Side-chain substitutions in a nanobody against phosphoenolpyruvate–glycerone phosphotransferase

The target was a phosphoenolpyruvate–glycerone phosphotransferase from Eubacteriaceae, possibly a single domain of it. The site was a mostly helical surface where methionines and other nonpolar residues lay beside acidic ones. All structures and binding changes came from computed predictions, and none was measured.

Target sequence: MLGMVIVSHSEKIAEGVRELALQMAKDVNIVPAGGLCDGGIGTDLEKIMNGISEADSGEGVIVLMDLGSAVMTTEMAIDMVENDVTMIDGPVVEGGIAASVTIMSGGSIEDIKNAVDECKTINKF

Starting nanobody, 125 residues: QVQLQESGGGLVQPGSSLRLSCAASGFTSDFPSSHWVRQAPGKGPEWVSIIAEDSGKINYATSVKGRFSISRDNPSKTLYLQMNSLRPEDSAVYYCARVKRVTDPGGLETKYKYRGQGTQVTVSS

This is the structural model for those sequences.
């Protein structure tokens, strides 16, 4: 089963998205990697690297991010680890739910990318 | 036929300094990111430091922050690691690694990872 890491500038955002996604996808390994190690706002390279290691069952990891300013730090983490990691571009809340449900259903990386891509145009009303 | 060659390792006493170099050959232009990884006997690989190609952003592992300094000389395509205040726990084989990303006209990204053969650093009283 693919693992999932939620990268965010906020520890609380990453944890909240994980909690919400687990309501829909209880068996998925979802690891939050939000905020600085001291609890401050920002992205933390070690948290992301550790999150990838923790999420990976040997079948790879996908990563979602809260904001585009997390991309550089996430790319650095991916470059340094040996795990198979794929960044998925999309909204972190709706995309996190769609991705985790797709993982639980045995979907491929392509299925996950498509599901998250659909989230970019979803209207709430 | 990209090749990376590390040098500058050796046997030193605690508190000493060493400067590692990594020369690159067979590269045409740019590296997207460059980093140092170390591996002690019987342990898994441990990241040390990374420098991003475009932004020049630098990160260090917590265990080396304040003691080690990564730098590069882009014209000579050489990566450096200045190691100060060496401790016995810094003993390892140090590998230089570089990552090149290529995006084809269809938007598909391919990541090429290159690693040298390593240079031994031994810190012993």

Each chain was numbered sequentially, without an antibody numbering scheme. In the starting model, binder framework residue Trp47 rested against target Leu45, Glu46, Met49 and Met80. The binder's CDR2 loop covered target Met72 and Met76, while CDR1 and CDR3 converged on target Asp79. Each round modified the best design so far, called the reference, and was compared with it.

In round 1, Tyr112Pro in CDR3 yielded a looser predicted binder. The tyrosine had made no stable target contact, yet the variant could not be placed reliably. Lost contacts did not explain this, although proline may have distorted the loop.

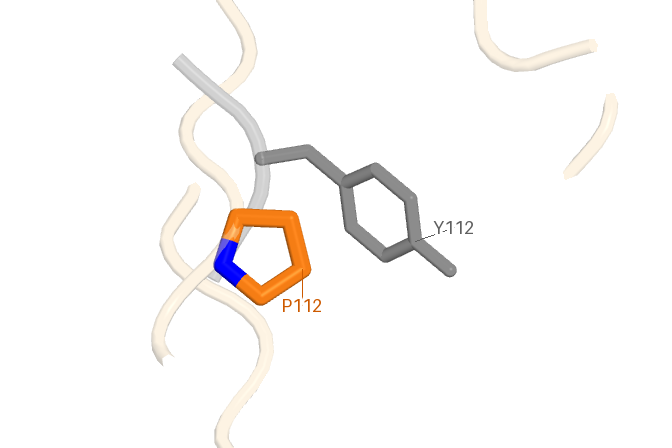
Tyr112Pro, with no target residue near enough to draw; close-ups show old side chains in gray, new ones in orange and target residues in blue. Throughout, dashed lines are the polar contacts of just the one model drawn; the description keeps to bonds found in a majority of the models.

In round 2, with the starting design still the baseline, Val99Pro in CDR3 lowered predicted affinity. The valine had leaned on target Asp79, and the variant's binding mode was uncertain. Proline restricts the backbone and lacks an amide hydrogen, either of which could have unsettled the base of the loop.

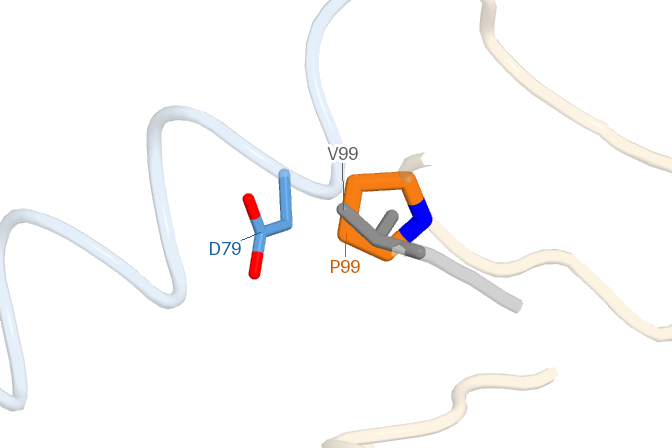
Val99Pro overlaid on the reference pose, beside target Asp79.

The round 3 mutant, carrying Ile50His, Asn59Tyr and Lys111Phe, was expected to bind far less avidly than the reference. In CDR2, Ile50 had contacted target Met76 and Met80, and Asn59 had met target Leu45. In CDR3, Lys111 had formed a salt bridge with target Asp79. No dependable complex emerged. Added polarity near the methionines, added bulk or lost charge could each have contributed.

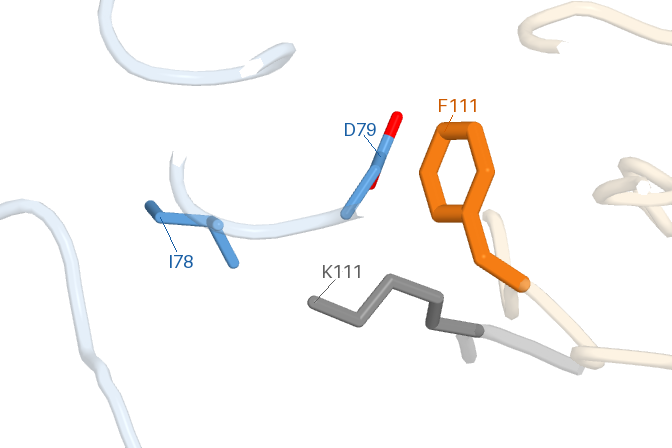
Lys111Phe overlaid on the reference pose, with target Ile78 and Asp79.

Once Val99Gly was introduced in round 4, the nanobody became a much weaker predicted binder. Glycine removed the side chain that had met target Asp79, and the docking was unresolved. Since rigid proline and flexible glycine both fared worse, valine probably supplied useful packing and a suitable backbone shape.

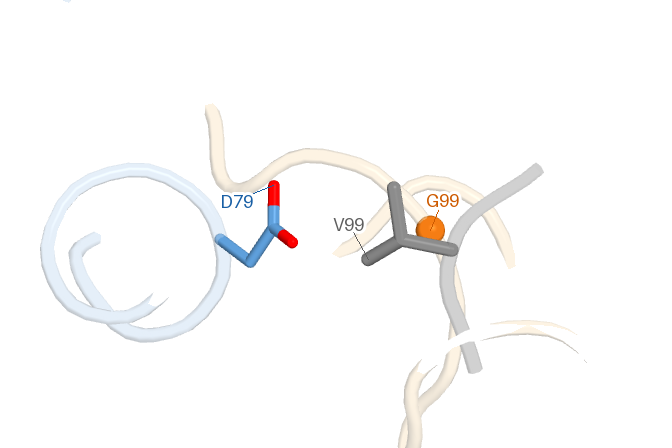
Val99Gly superimposed on the reference pose, near target Asp79.

Computationally, the round 5 binder carrying Ala52Leu in CDR2 bound far more favorably than the reference. Alanine had only grazed target Met76, whereas leucine lay against both Met72 and Met76. The longer nonpolar side chain probably filled a gap over these flexible, hydrophobic residues. This variant became the reference.

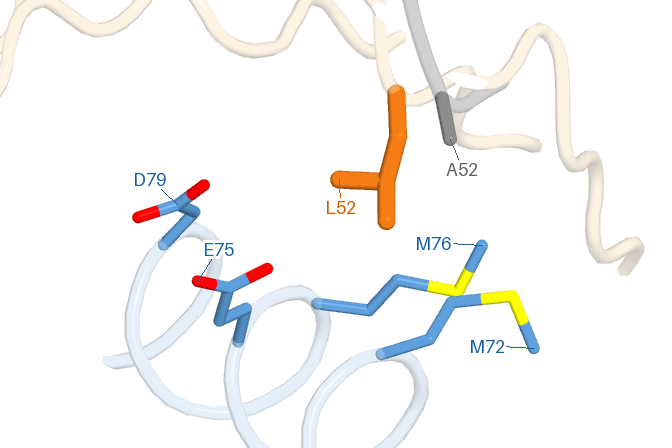
Ala52Leu with target Met72, Glu75, Met76 and Asp79.

In round 6, Gly107Tyr and Lys111Ala, applied to CDR3, yielded a much looser binder in the prediction. In the new reference, the backbone of binder Gly107 had hydrogen-bonded to the target's Lys113, and binder Lys111 to the backbone of target Ile78 and Val81. The variant had no reliable placement. Alanine could not replace lysine's side-chain bonds, and tyrosine may have strained the loop, but the effects were not separated.

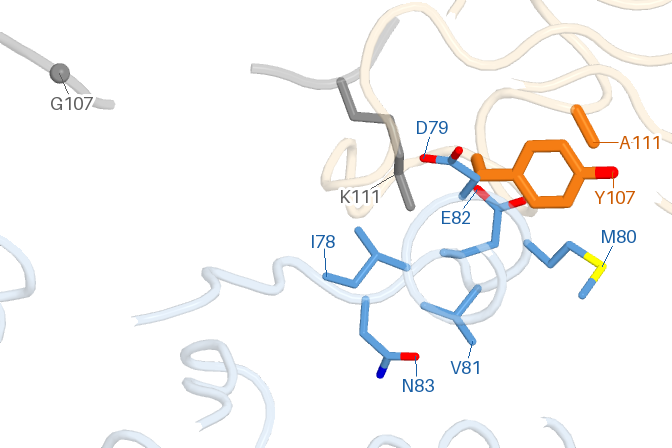
Lys111Ala and Gly107Tyr overlaid on the reference pose, with target Ile78 through Asn83.

In round 7, Ile58Thr, Val99Ser and Lys111Thr sharply lowered computed affinity. Binder Ile58 had only brushed target Met76, whereas Val99 and Lys111 had engaged the target at and around Asp79. The new contacts were uncertain. Reduced packing from serine and the shorter reach of threonine at 111 were plausible causes.

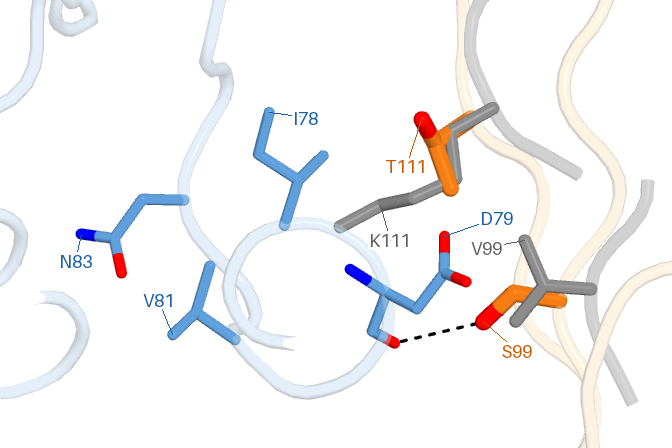
Lys111Thr and Val99Ser with target Ile78, Asp79, Val81 and Asn83.

The Lys111Pro mutant of round 8 was predicted to bind far less avidly than the reference. Proline could not donate the hydrogen bonds that lysine had made to the backbone of target Ile78 and Val81, and the complex was poorly defined. This round isolated position 111, although a bent loop may have added to the cost of losing the amine.

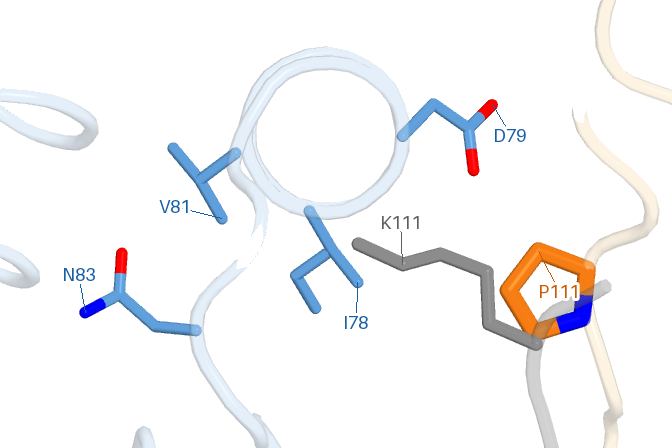
Lys111Pro near target Ile78, Asp79, Val81 and Asn83.

With Pro32Ser and Lys57Ala introduced in round 9, the nanobody became a tighter predicted binder. Position 32 in CDR1 had no persistent target contact before or after. In CDR2, Lys57 had lain against target Met72, while alanine only skimmed Met72 and Met76. Elsewhere, binder Lys113 gained a hydrogen bond to the backbone of target Asp79. The local contacts did not explain the improvement, which may have reflected a small change in seating. Both substitutions were carried forward.

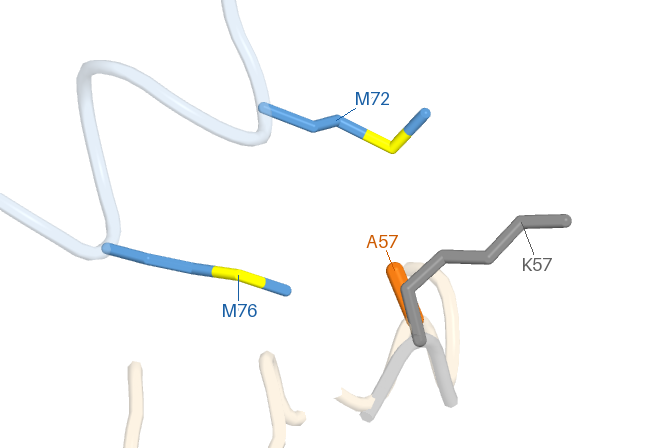
Lys57Ala with target Met72 and Met76.

In round 10, the binder carrying Ile50Tyr and Ser55Glu was computed to bind far less favorably than the reference. Binder Ile50 had fitted against target Met76 and Met80, and Ser55 had made marginal contact with target Met72. The variant's orientation was unresolved. Tyrosine may have crowded the methionines, and glutamate brought negative charge toward an already acidic surface.

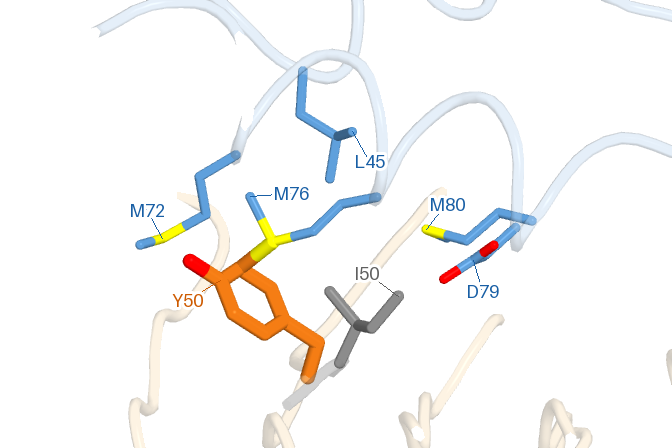
Ile50Tyr with target Leu45, Met72, Met76, Asp79 and Met80.

In round 11, Lys111Glu and Lys113Ala yielded a far looser predicted binder. Both binder lysines had hydrogen-bonded to the target backbone, Lys111 at Ile78 and Lys113 at Asp79 and Val81. No trustworthy placement was obtained. The pair removed these donors and added a carboxylate that target Asp79 would probably repel.

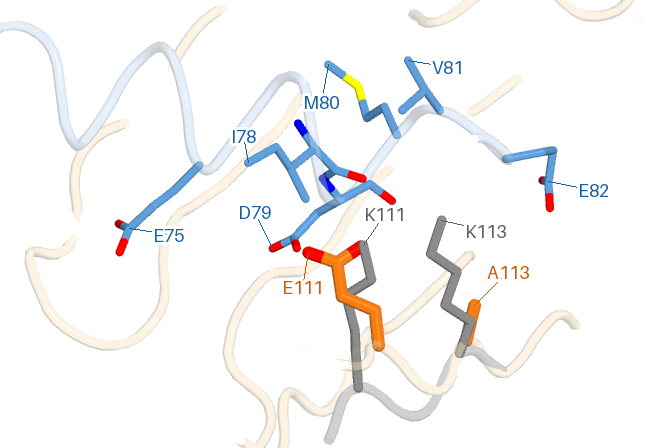
Lys113Ala and Lys111Glu overlaid on the reference pose, with target Glu75 and Ile78 through Glu82.

Against the same baseline, His35Asp in CDR1 lowered modelled affinity in round 12. Both histidine and aspartate contacted target Met80. Binder Ser33 gained packing against target Asp79, and binder Lys113 exchanged its bond to the backbone of target Val81 for one to Met80. The cost plausibly came from holding a negative charge against a nonpolar side chain.

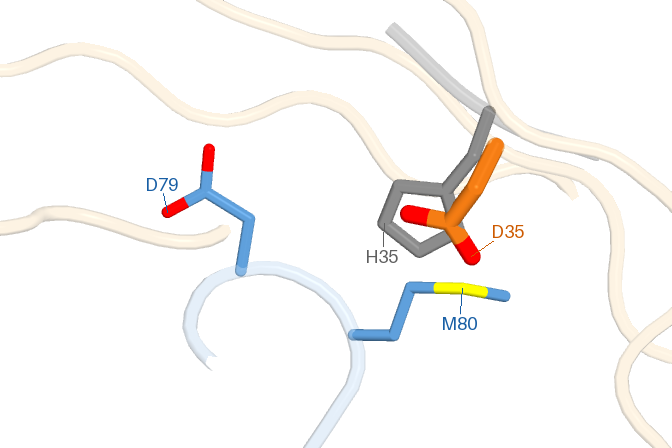
His35Asp beside target Asp79 and Met80.

The round 13 mutant, with Ser33Thr, Ser55Thr and Ala57Asp, was expected to bind much less avidly than the reference. Binder Thr33 kept serine's hydrogen bond to target Asp79 and added packing, and binder Lys111 gained a salt bridge to the same residue. Position 55 lost its faint contact with target Met72, while binder Asp57 settled against that methionine. The gained contacts did not account for the decline, though stripping water from the new carboxylate may have outweighed them.

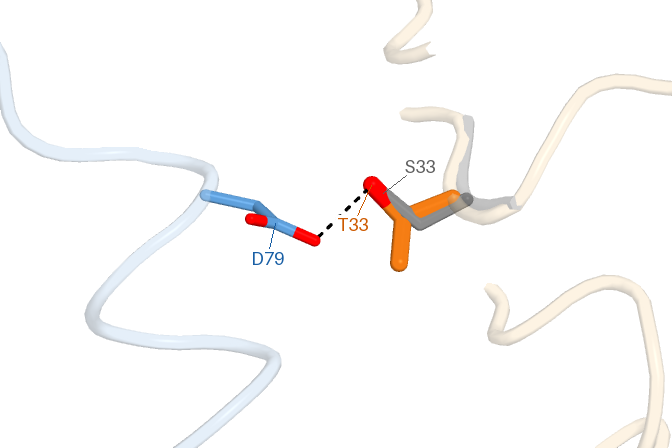
Ser33Thr beside target Asp79.

Once Ile50Phe, Leu52Phe and Ile58Leu were introduced in round 14, the nanobody became a weaker binder in the model. Both phenylalanines retained the earlier methionine contacts, with Phe50 also reaching target Asp79 and Phe52 target Glu75. Position 58 still only grazed target Met76. Binder Lys113 took over from Lys111 the bond to the backbone of target Ile78 but lost its own to Asp79. The rings may have been too bulky, disturbing the polar contacts nearby.

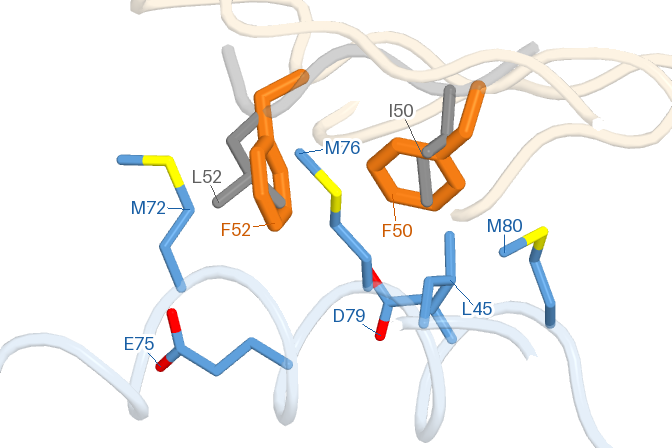
Leu52Phe and Ile50Phe with target Leu45, Met72, Glu75, Met76, Asp79 and Met80.

Computationally, the round 15 binder carrying Asn59Arg and Lys113Gly bound much less favorably than the reference. Binder Asn59 had touched target Leu45 and Met76, and arginine kept only Met76. Glycine lost the lysine's bonds to the backbone of target Asp79 and Val81, and the nanobody shifted on the target. Either substitution could have driven the movement.

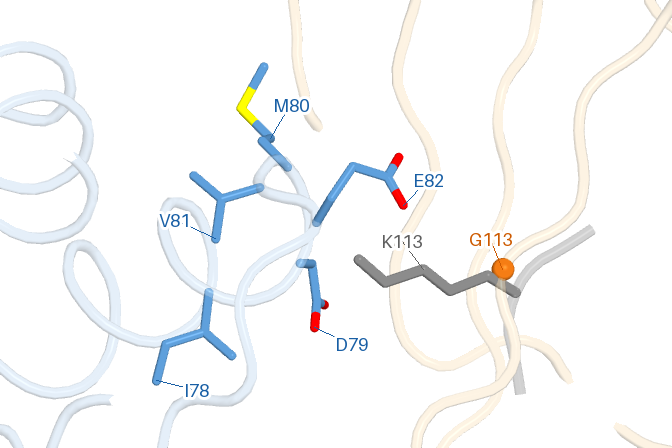
Lys113Gly with target Ile78 through Glu82.

In round 16, Ile58Thr, Glu109Thr and Lys111Arg yielded a tighter predicted binder. Arginine kept lysine's packing against target Ile78 and replaced the hydrogen bond to its backbone with a salt bridge to target Asp79. Position 58 stayed at the edge of target Met76, and position 109 had no stable contact in either form. Binder Ala57 moved against target Met72, and binder Lys113 gained a bond to the backbone of target Ile78. Arginine's broad charged group suits a carboxylate, but removing the binder's Glu109 may also have eased repulsion. All three substitutions were retained.

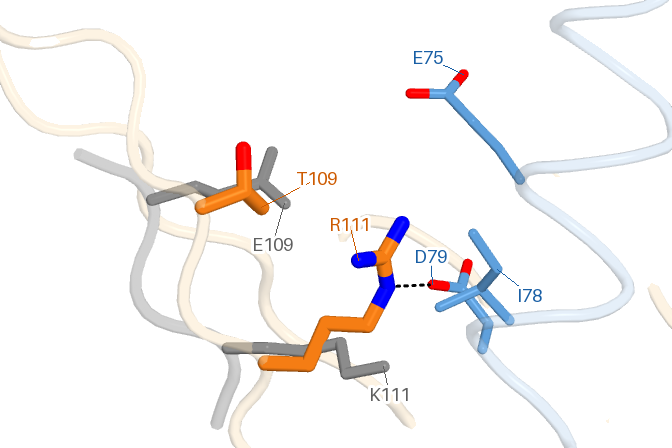
Lys111Arg and Glu109Thr with target Glu75, Ile78 and Asp79.

The round 16 variant was the best overall, with a confidently modelled interface and far better predicted binding than the start. It carried Pro32Ser, Ala52Leu, Lys57Ala, Ile58Thr, Glu109Thr and Lys111Arg.

Final sequence: QVQLQESGGGLVQPGSSLRLSCAASGFTSDFSSSHWVRQAPGKGPEWVSIILEDSGATNYATSVKGRFSISRDNPSKTLYLQMNSLRPEDSAVYYCARVKRVTDPGGLTTRYKYRGQGTQVTVSS

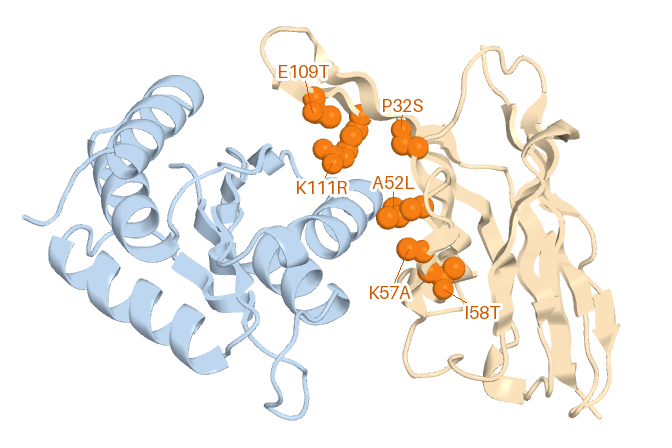
The final complex, with the target in pale blue, the binder in pale orange and side chains that differ from the start as orange spheres.

Overall, the predictions favored moderately sized aliphatic side chains over target Met72, Met76 and Met80. Binder Leu52 gave the only gain traced to a single substitution, and it shared the nonpolar surface with Ile50, Trp47, His35, Ala57 and Asn59. Around target Asp79, the favored binder had a hydrogen-bonding serine at 33, valine at 99 and long, positively charged side chains in CDR3. Its Arg101 and Arg111 formed salt bridges, while its Lys113 bonded to the target backbone.

The predictions disfavored proline at binder positions 99, 111 and 112, glycine at 99 and aspartate at 35. On the less direct evidence of combined substitutions, they also disfavored aromatic rings at 50 and 52, acidic residues at 55 and 57, and loss of positive charge at 111 or 113.